Scientist: The target is large ribosomal subunit protein uL22 from the Parcubacteria group: MEFKAKIMNLRASPRKLKLVADLVRGKKLAEALQQLDASLLALAQPVVKLLRSAEANAKNNHKFGEGVLWVSKIEVGQGPVLKRWRPAARGSAHPIRRPMAHLKLELSDINPKSKTKVATKK

The starting minibinder is: PDEGAALNLDGLNIAELRIIQNKLERAHSEYEALGLTDTEDFAAIEKRMMQVMKKAYEVKKAEAQ

The two are predicted to dock like this:
């Protein structure tokens, strides 16, 4: 069984989120939460919130009350890059880039390491 | 080999690791703002940030028990 959660247009660097995602991919949910709590990065908080949302969905929608959940998939997507500029004298503009990210994750009751981590793609 | 160029984090407490991570996070943001993400220096910053996160987890586990 898989339990999905996502957040779109998070005001965060996709590169920094990817570091956090790589840190927790394939771990037990409990270990992932402990790892994120120790990460010393403020942007780990949205990831923790999203993980707990997927856990809550498992408990509420599928009666998954007790069992081990694994972070089977966690993906960071590039969100829109807002091109902003400050109006100034005519013909003068300074673009400012504010990256956003998409965070999608999936919890599974199956250990992803036992699923042929090095299997060939079809 | 490549991990041998990383910071030596042994013996540091959580407060010291936080200082290092704050400096790394600031540098990461500056490289992104300047568009320097395709540099070896940026890759090293990201690798070091991962090392600090992993080390901080190990330190917190040891302090708990």

How does it sit on the target?

Colleague: Two helices make the contacts. On binder helix 1, R18 and Q21 lie against target L40, E25, H28 and S29 surround target K16, and E32 hydrogen-bonds to target S13. On helix 2, F42 and E46 meet target R15, while M49, M50, M53 and K54 share a hydrophobic patch formed by target L19, L23 and L41. Further along, binder A56, Y57 and K60 cover the target's stretch from Q34 to L40. All the structures and binding effects discussed here are predictions, not measurements.

Scientist: Give me a call on the first trial, S29D/A56S: keep, cut, or indifferent?

Colleague: Indifferent; predicted binding is flat. Binder D29 turns a hydrogen bond with target K16 into a salt bridge. S56 stays against target L40 and adds a hydrogen bond to the backbone of target A38. These polar gains may only repay the cost of shedding water. The start remains the running best.

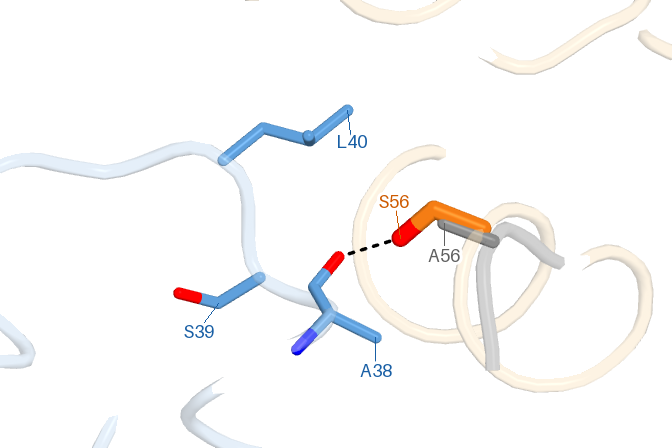
A56S is shown near target A38, S39 and L40, with the old side chain gray, the new one orange and target residues blue. These views use one predicted model apiece and draw its polar contacts as dashes; the discussion ignores those that don't recur across predictions.

Scientist: Would Q21H/F42D hurt how this binder sticks?

Colleague: Yes, it's predicted to hurt. Binder H21 still touches target L40 and L41 but loses the hydrogen bond to target S39's backbone. D42 trades aromatic packing against target R15 for a salt bridge. Elsewhere, binder E25 loses its salt bridge, and M49 and M53 lose some packing. Neither swap can be blamed alone.

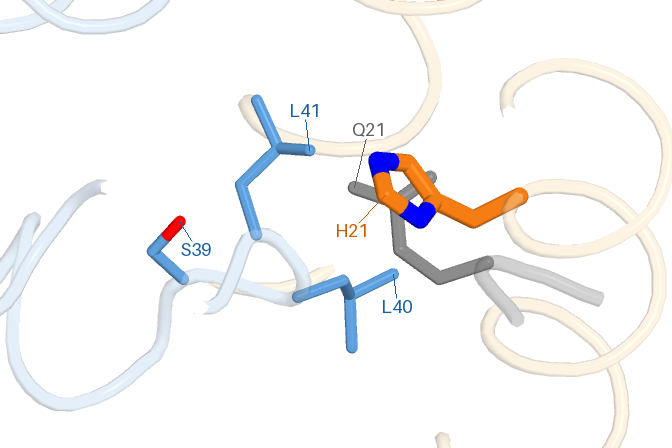
Q21H is shown with target S39, L40 and L41.

Scientist: Classify M50Q/A56F as affinity-enhancing, affinity-reducing, or neutral.

Colleague: Affinity-reducing, by prediction. The more polar Q50 keeps target L19 but loses L23, and bulky F56 meets target A38, S39 and L41 in place of L40. Binder Q21 also loses its hydrogen bond and E25 its salt bridge, so the ring may be displacing helix 1.

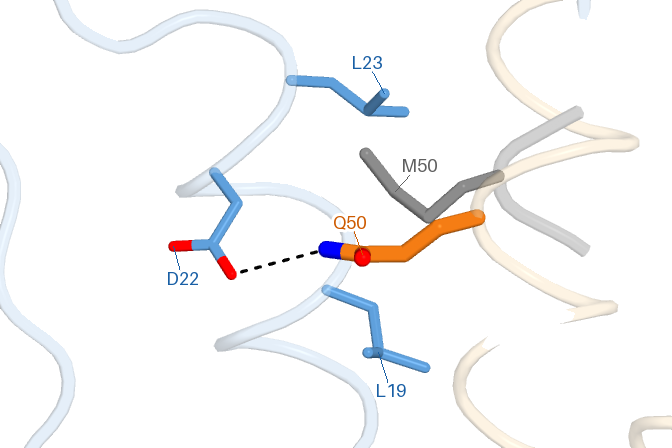
M50Q is shown with target L19, D22 and L23.

Scientist: H28V/K60V: good idea or bad idea for binding?

Colleague: Bad idea; predicted binding drops sharply. Binder H28 lies against target R15 and K16, while K60 pairs with target D37 and touches A38. Short valines could plausibly weaken both ends of the interface, but the variant has no reliable placement, so its contacts are unknown.

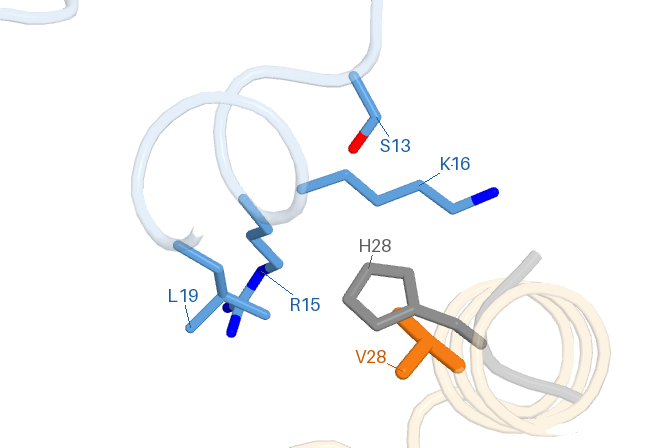
H28V is shown with target S13, R15, K16 and L19.

Scientist: What's your call on Q21M/E25N: keep, cut, or indifferent?

Colleague: Keep; predicted binding improves, and this becomes the running best. Binder M21 gives up the hydrogen bond to target S39 but stays against L40 and L41. N25 replaces the salt bridge to target K16 with a hydrogen bond. Methionine may suit those leucines better than glutamine does, though the swaps aren't tested separately.

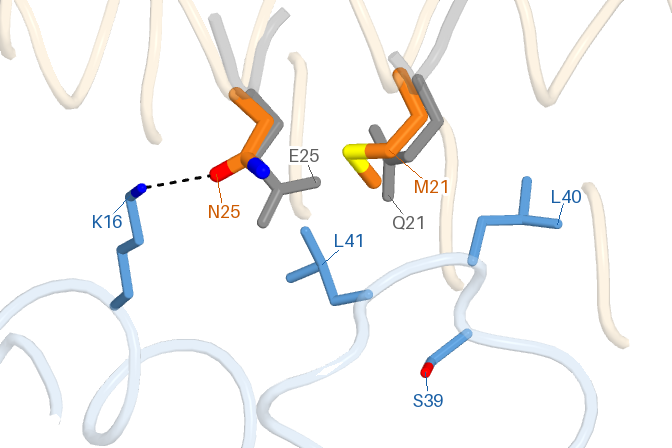
Q21M/E25N is shown with target K16, S39, L40 and L41.

Scientist: Would D2P/E63L hurt binding?

Colleague: No, it's predicted to help, and both swaps carry forward. Neither position holds a steady contact with the target, before or after, so the contacts don't explain the gain. An effect on the binder's own fold is possible.

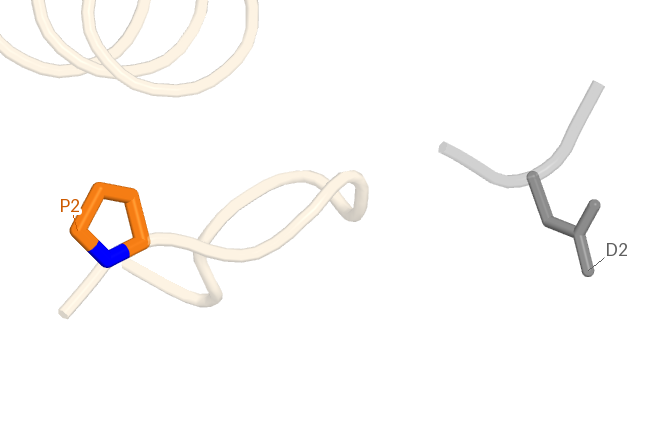
D2P is shown with the old binder laid onto the new pose and no target residue close enough to draw.

Scientist: How would you classify R18F/Y57S?

Colleague: As reducing predicted affinity. Binder F18 touches target L40 just as the arginine does. At position 57, tyrosine spreads over target E31, Q34, Q35 and A38, whereas serine only grazes the last three. Binder M53 also loses its backbone hydrogen bond to target Q35. The missing ring seems the likelier cause.

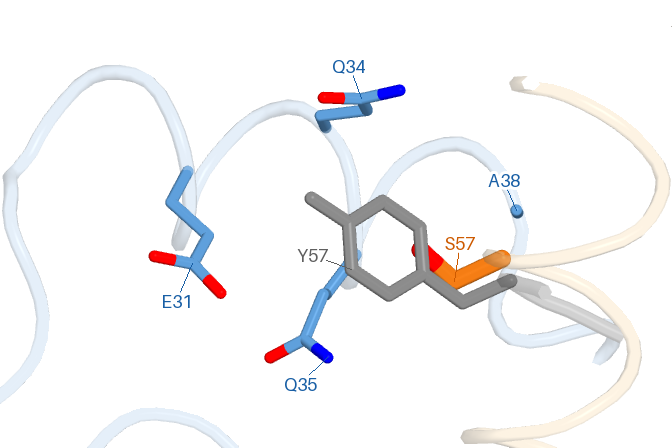
Y57S is shown with target E31, Q34, Q35 and A38.

Scientist: Is N25D/T37E/K54R a good idea or a bad one?

Colleague: Neither, really. Computed binding holds steady, so the running best stands. Binder D25 forms a salt bridge with target K16. Loop position 37 goes from brushing target R15 to pairing with target R97, and R54 keeps the lysine's contact with target L23. The added charge pairs bring no net gain in this combination.

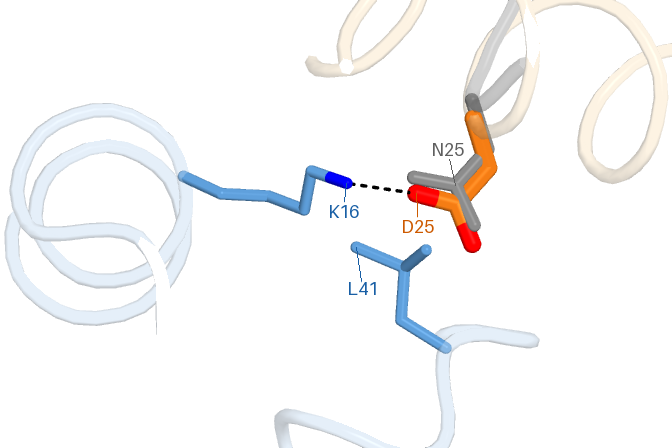
N25D is shown with target K16 and L41.

Scientist: Keep, cut, or indifferent on M21V/E46W/Y57S?

Colleague: Cut; predicted binding is far worse, and the complex can't be modelled with confidence. The swaps shorten the side chain facing target L40 and L41, remove the acid paired with target R15, and take the ring off target Q34 and Q35. Any of these could contribute.

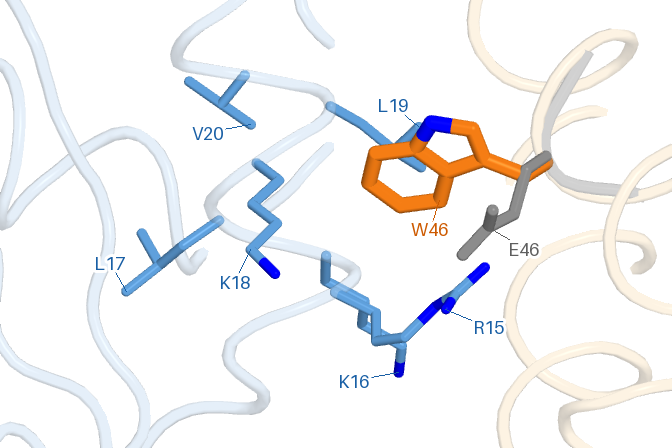
E46W is shown near target R15, K16 and L19, with the variant laid onto the earlier design's pose.

Scientist: Would H28Q/Y57R weaken the binder's hold?

Colleague: Yes, it's expected to. Binder Q28 keeps target K16 but loses R15. R57 looks well connected, with a salt bridge to target E31, a hydrogen bond to Q34 and packing against Q35 and A38. Flat rings may fit one or both sites better than flexible polar chains do.

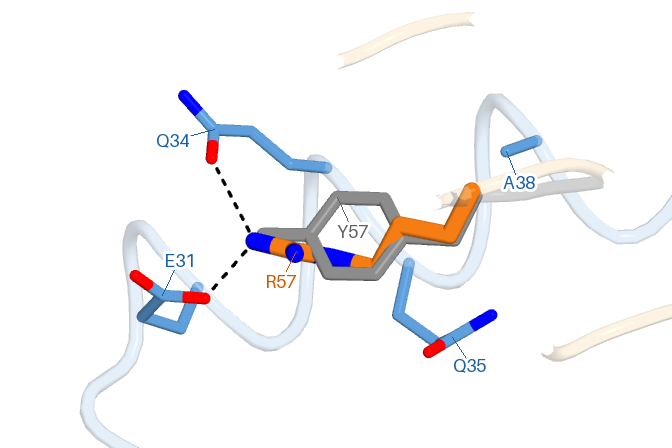
Y57R is shown with target E31, Q34, Q35 and A38.

Scientist: Is G35S/F42Y/M50E affinity-enhancing, affinity-reducing, or neutral?

Colleague: Affinity-reducing, as modelled. Binder S35 only skims target R97, Y42 loosens the contact with target R15, and E50 lets go of target L19 and L23. A charge facing those leucines is a plausible cost, and a new salt bridge from binder E30 to target R86 doesn't rescue the variant.

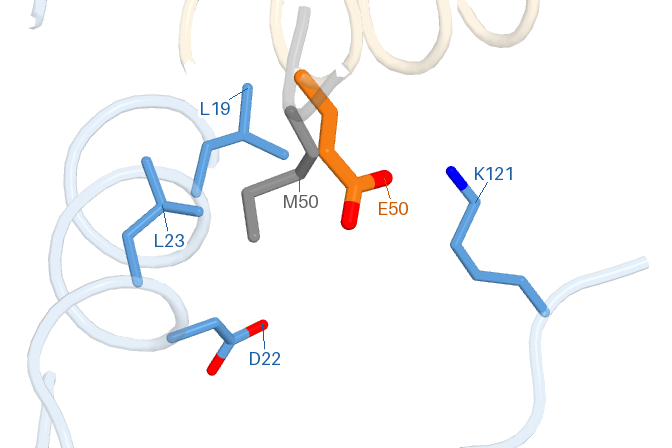
M50E is shown with target L19, D22, L23 and K121.

Scientist: N25D/H28K: good or bad for binding?

Colleague: Bad; predicted binding falls steeply. Binder D25 pairs with target K16 but leaves L41, K28 loses target R15, and binder S29 loses its hydrogen bond. Since N25D also appears in a neutral trial, suspicion falls on H28K, which puts a positive charge beside target R15 and K16.

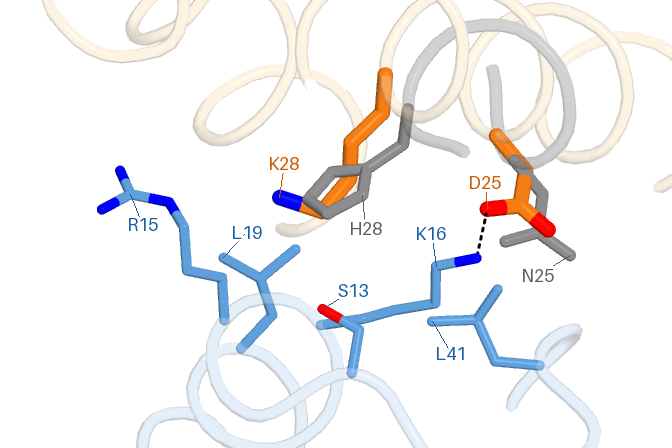
N25D/H28K is shown with target S13, R15, K16, L19 and L41.

Scientist: Give me a call on R18G/A56L.

Colleague: Cut; computed binding worsens. Both positions face target L40. Binder L56 keeps that contact, but G18 hardly reaches it. Glycine may also loosen helix 1, or leucine may be too large for alanine's place; this trial can't separate those explanations.

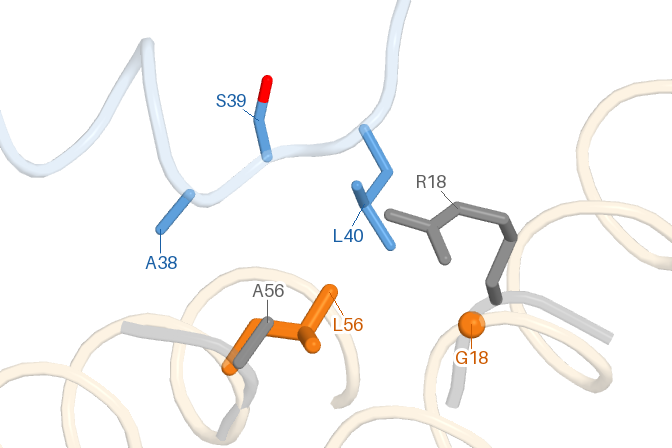
R18G/A56L is shown with target A38, S39 and L40.

Scientist: Would N25D/S29D/K54R hurt?

Colleague: No, the prediction shows no real effect, and the running best is unchanged. Both aspartates replace hydrogen bonds to target K16 with salt bridges, while binder R54 stays on target L23. Two acids sharing one lysine may repel each other enough to cancel any benefit.

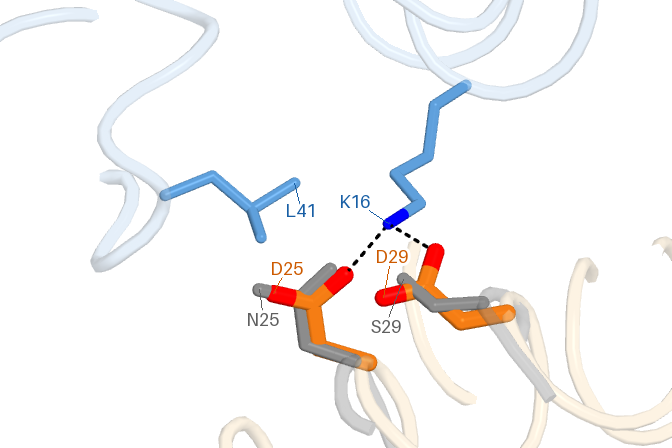
N25D/S29D is shown with target K16 and L41.

Scientist: Classify the N25W/K54V/Y57L variant.

Colleague: It's predicted to be affinity-reducing. Binder W25 lies across target K16, L41 and L43 but loses the asparagine's hydrogen bond. V54 scarcely reaches target L23, L57 loses target E31, and binder M49 comes off target L41. Binder H28 and E32 gain polar links to target K16, apparently too little to offset the losses.

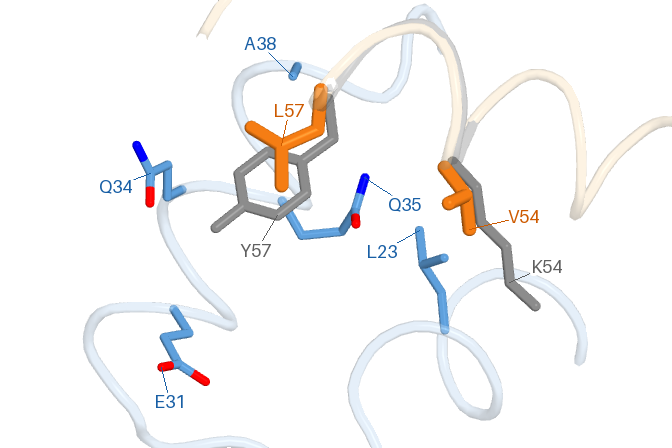
K54V/Y57L is shown with target L23, E31, Q34, Q35 and A38.

Scientist: Y57A/K60I: good idea or bad idea?

Colleague: Bad idea; expected binding drops. Binder A57 retains only target Q35, although I60 keeps target A38 and adds Q34. Binder M50 and K54 both leave target L23, and M53 loses its backbone hydrogen bond. That bond also goes in R18F/Y57S, suggesting the tyrosine helps seat this part of helix 2.

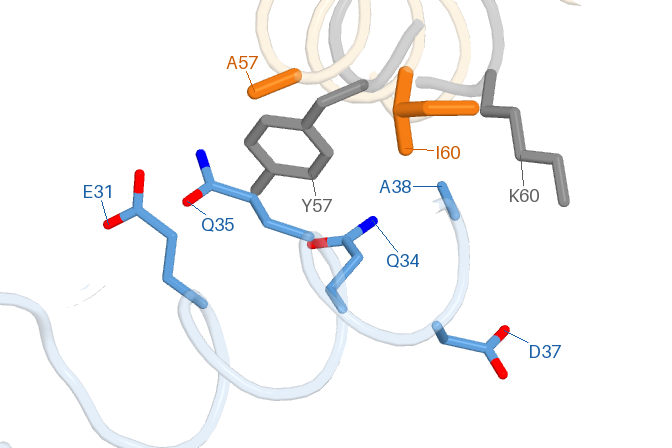
Y57A/K60I is shown with target E31, Q34, Q35, D37 and A38.

Scientist: And E46Y/K60L: keep, cut, or indifferent?

Colleague: Cut; the predicted loss is large. Binder Y46 stays against target L19 and hydrogen-bonds to D22, but the salt bridge to target R15 disappears. L60 touches target A38 as the lysine does. The lost charge pair is the likelier cause, though it isn't isolated.

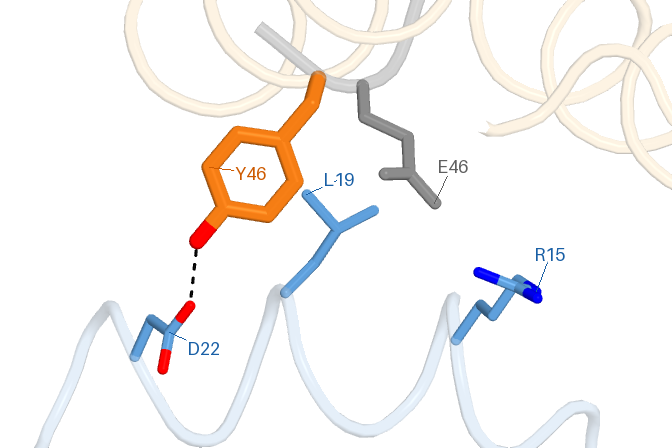
E46Y is shown with target R15, L19 and D22.

Scientist: Would P1G/N25D/T37E hurt how the binder sticks?

Colleague: No, it's predicted to help, and it becomes the running best. Binder D25 and E37 form salt bridges with target K16 and R97, replacing a hydrogen bond to K16 and a glancing contact with R15. Binder A33 gains a backbone-to-backbone hydrogen bond with target R97, and E46 adds packing against target R15. Position 1 has no steady contact either way. N25D/T37E is neutral alongside K54R, so the salt bridges alone don't explain the gain; adding G1 or retaining K54 may matter.

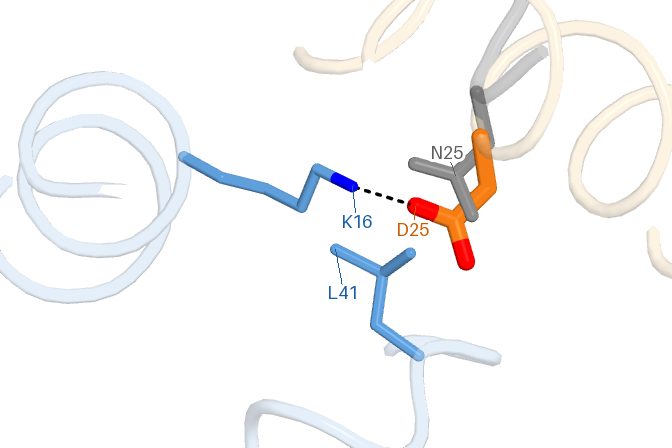
N25D is shown with target K16 and L41.

Scientist: Which design is best overall?

Colleague: That one, which carries P1G/D2P/Q21M/E25D/T37E/E63L relative to the start and is predicted to bind far better. Its sequence is: GPEGAALNLDGLNIAELRIIMNKLDRAHSEYEALGLEDTEDFAAIEKRMMQVMKKAYEVKKALAQ

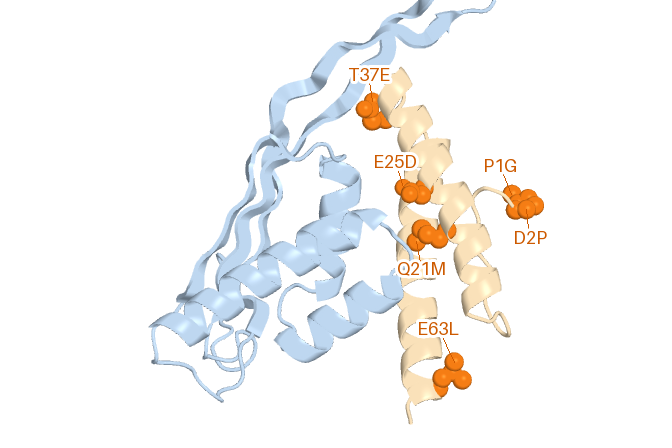
The whole final complex is shown with the target pale blue, the binder pale orange and side chains that differ from the start as orange spheres.

Scientist: So what does this target want from a binder?

Colleague: The predictions favor a hydrophobic center with polar and acidic partners around it, though every trial combines swaps, so each position's preference is an inference. Binder M21, M49, M50 and M53 cover target L19, L23, L40 and L41, flanked by the long chains of R18 and K54 and a small residue at 56. Tyrosine at 57 covers target Q34, Q35 and A38, with binder K60 alongside, pairing with target D37.

For the target's basic residues, the predictions favor an acid at binder position 46 facing R15, histidine at 28 and short polar or acidic side chains at 25 and 29 around K16, and, in the best combination, glutamate at 37 facing R97.

They argue against replacing binder H28, E46 or Y57, since every variant that does so fares worse. Polar residues at 50, bulky ones at 56 and hydrophobic ones at 60 also appear only in poorer variants. Extra salt bridges often leave predicted binding flat, so the predictions favor adding them only where the existing packing is preserved.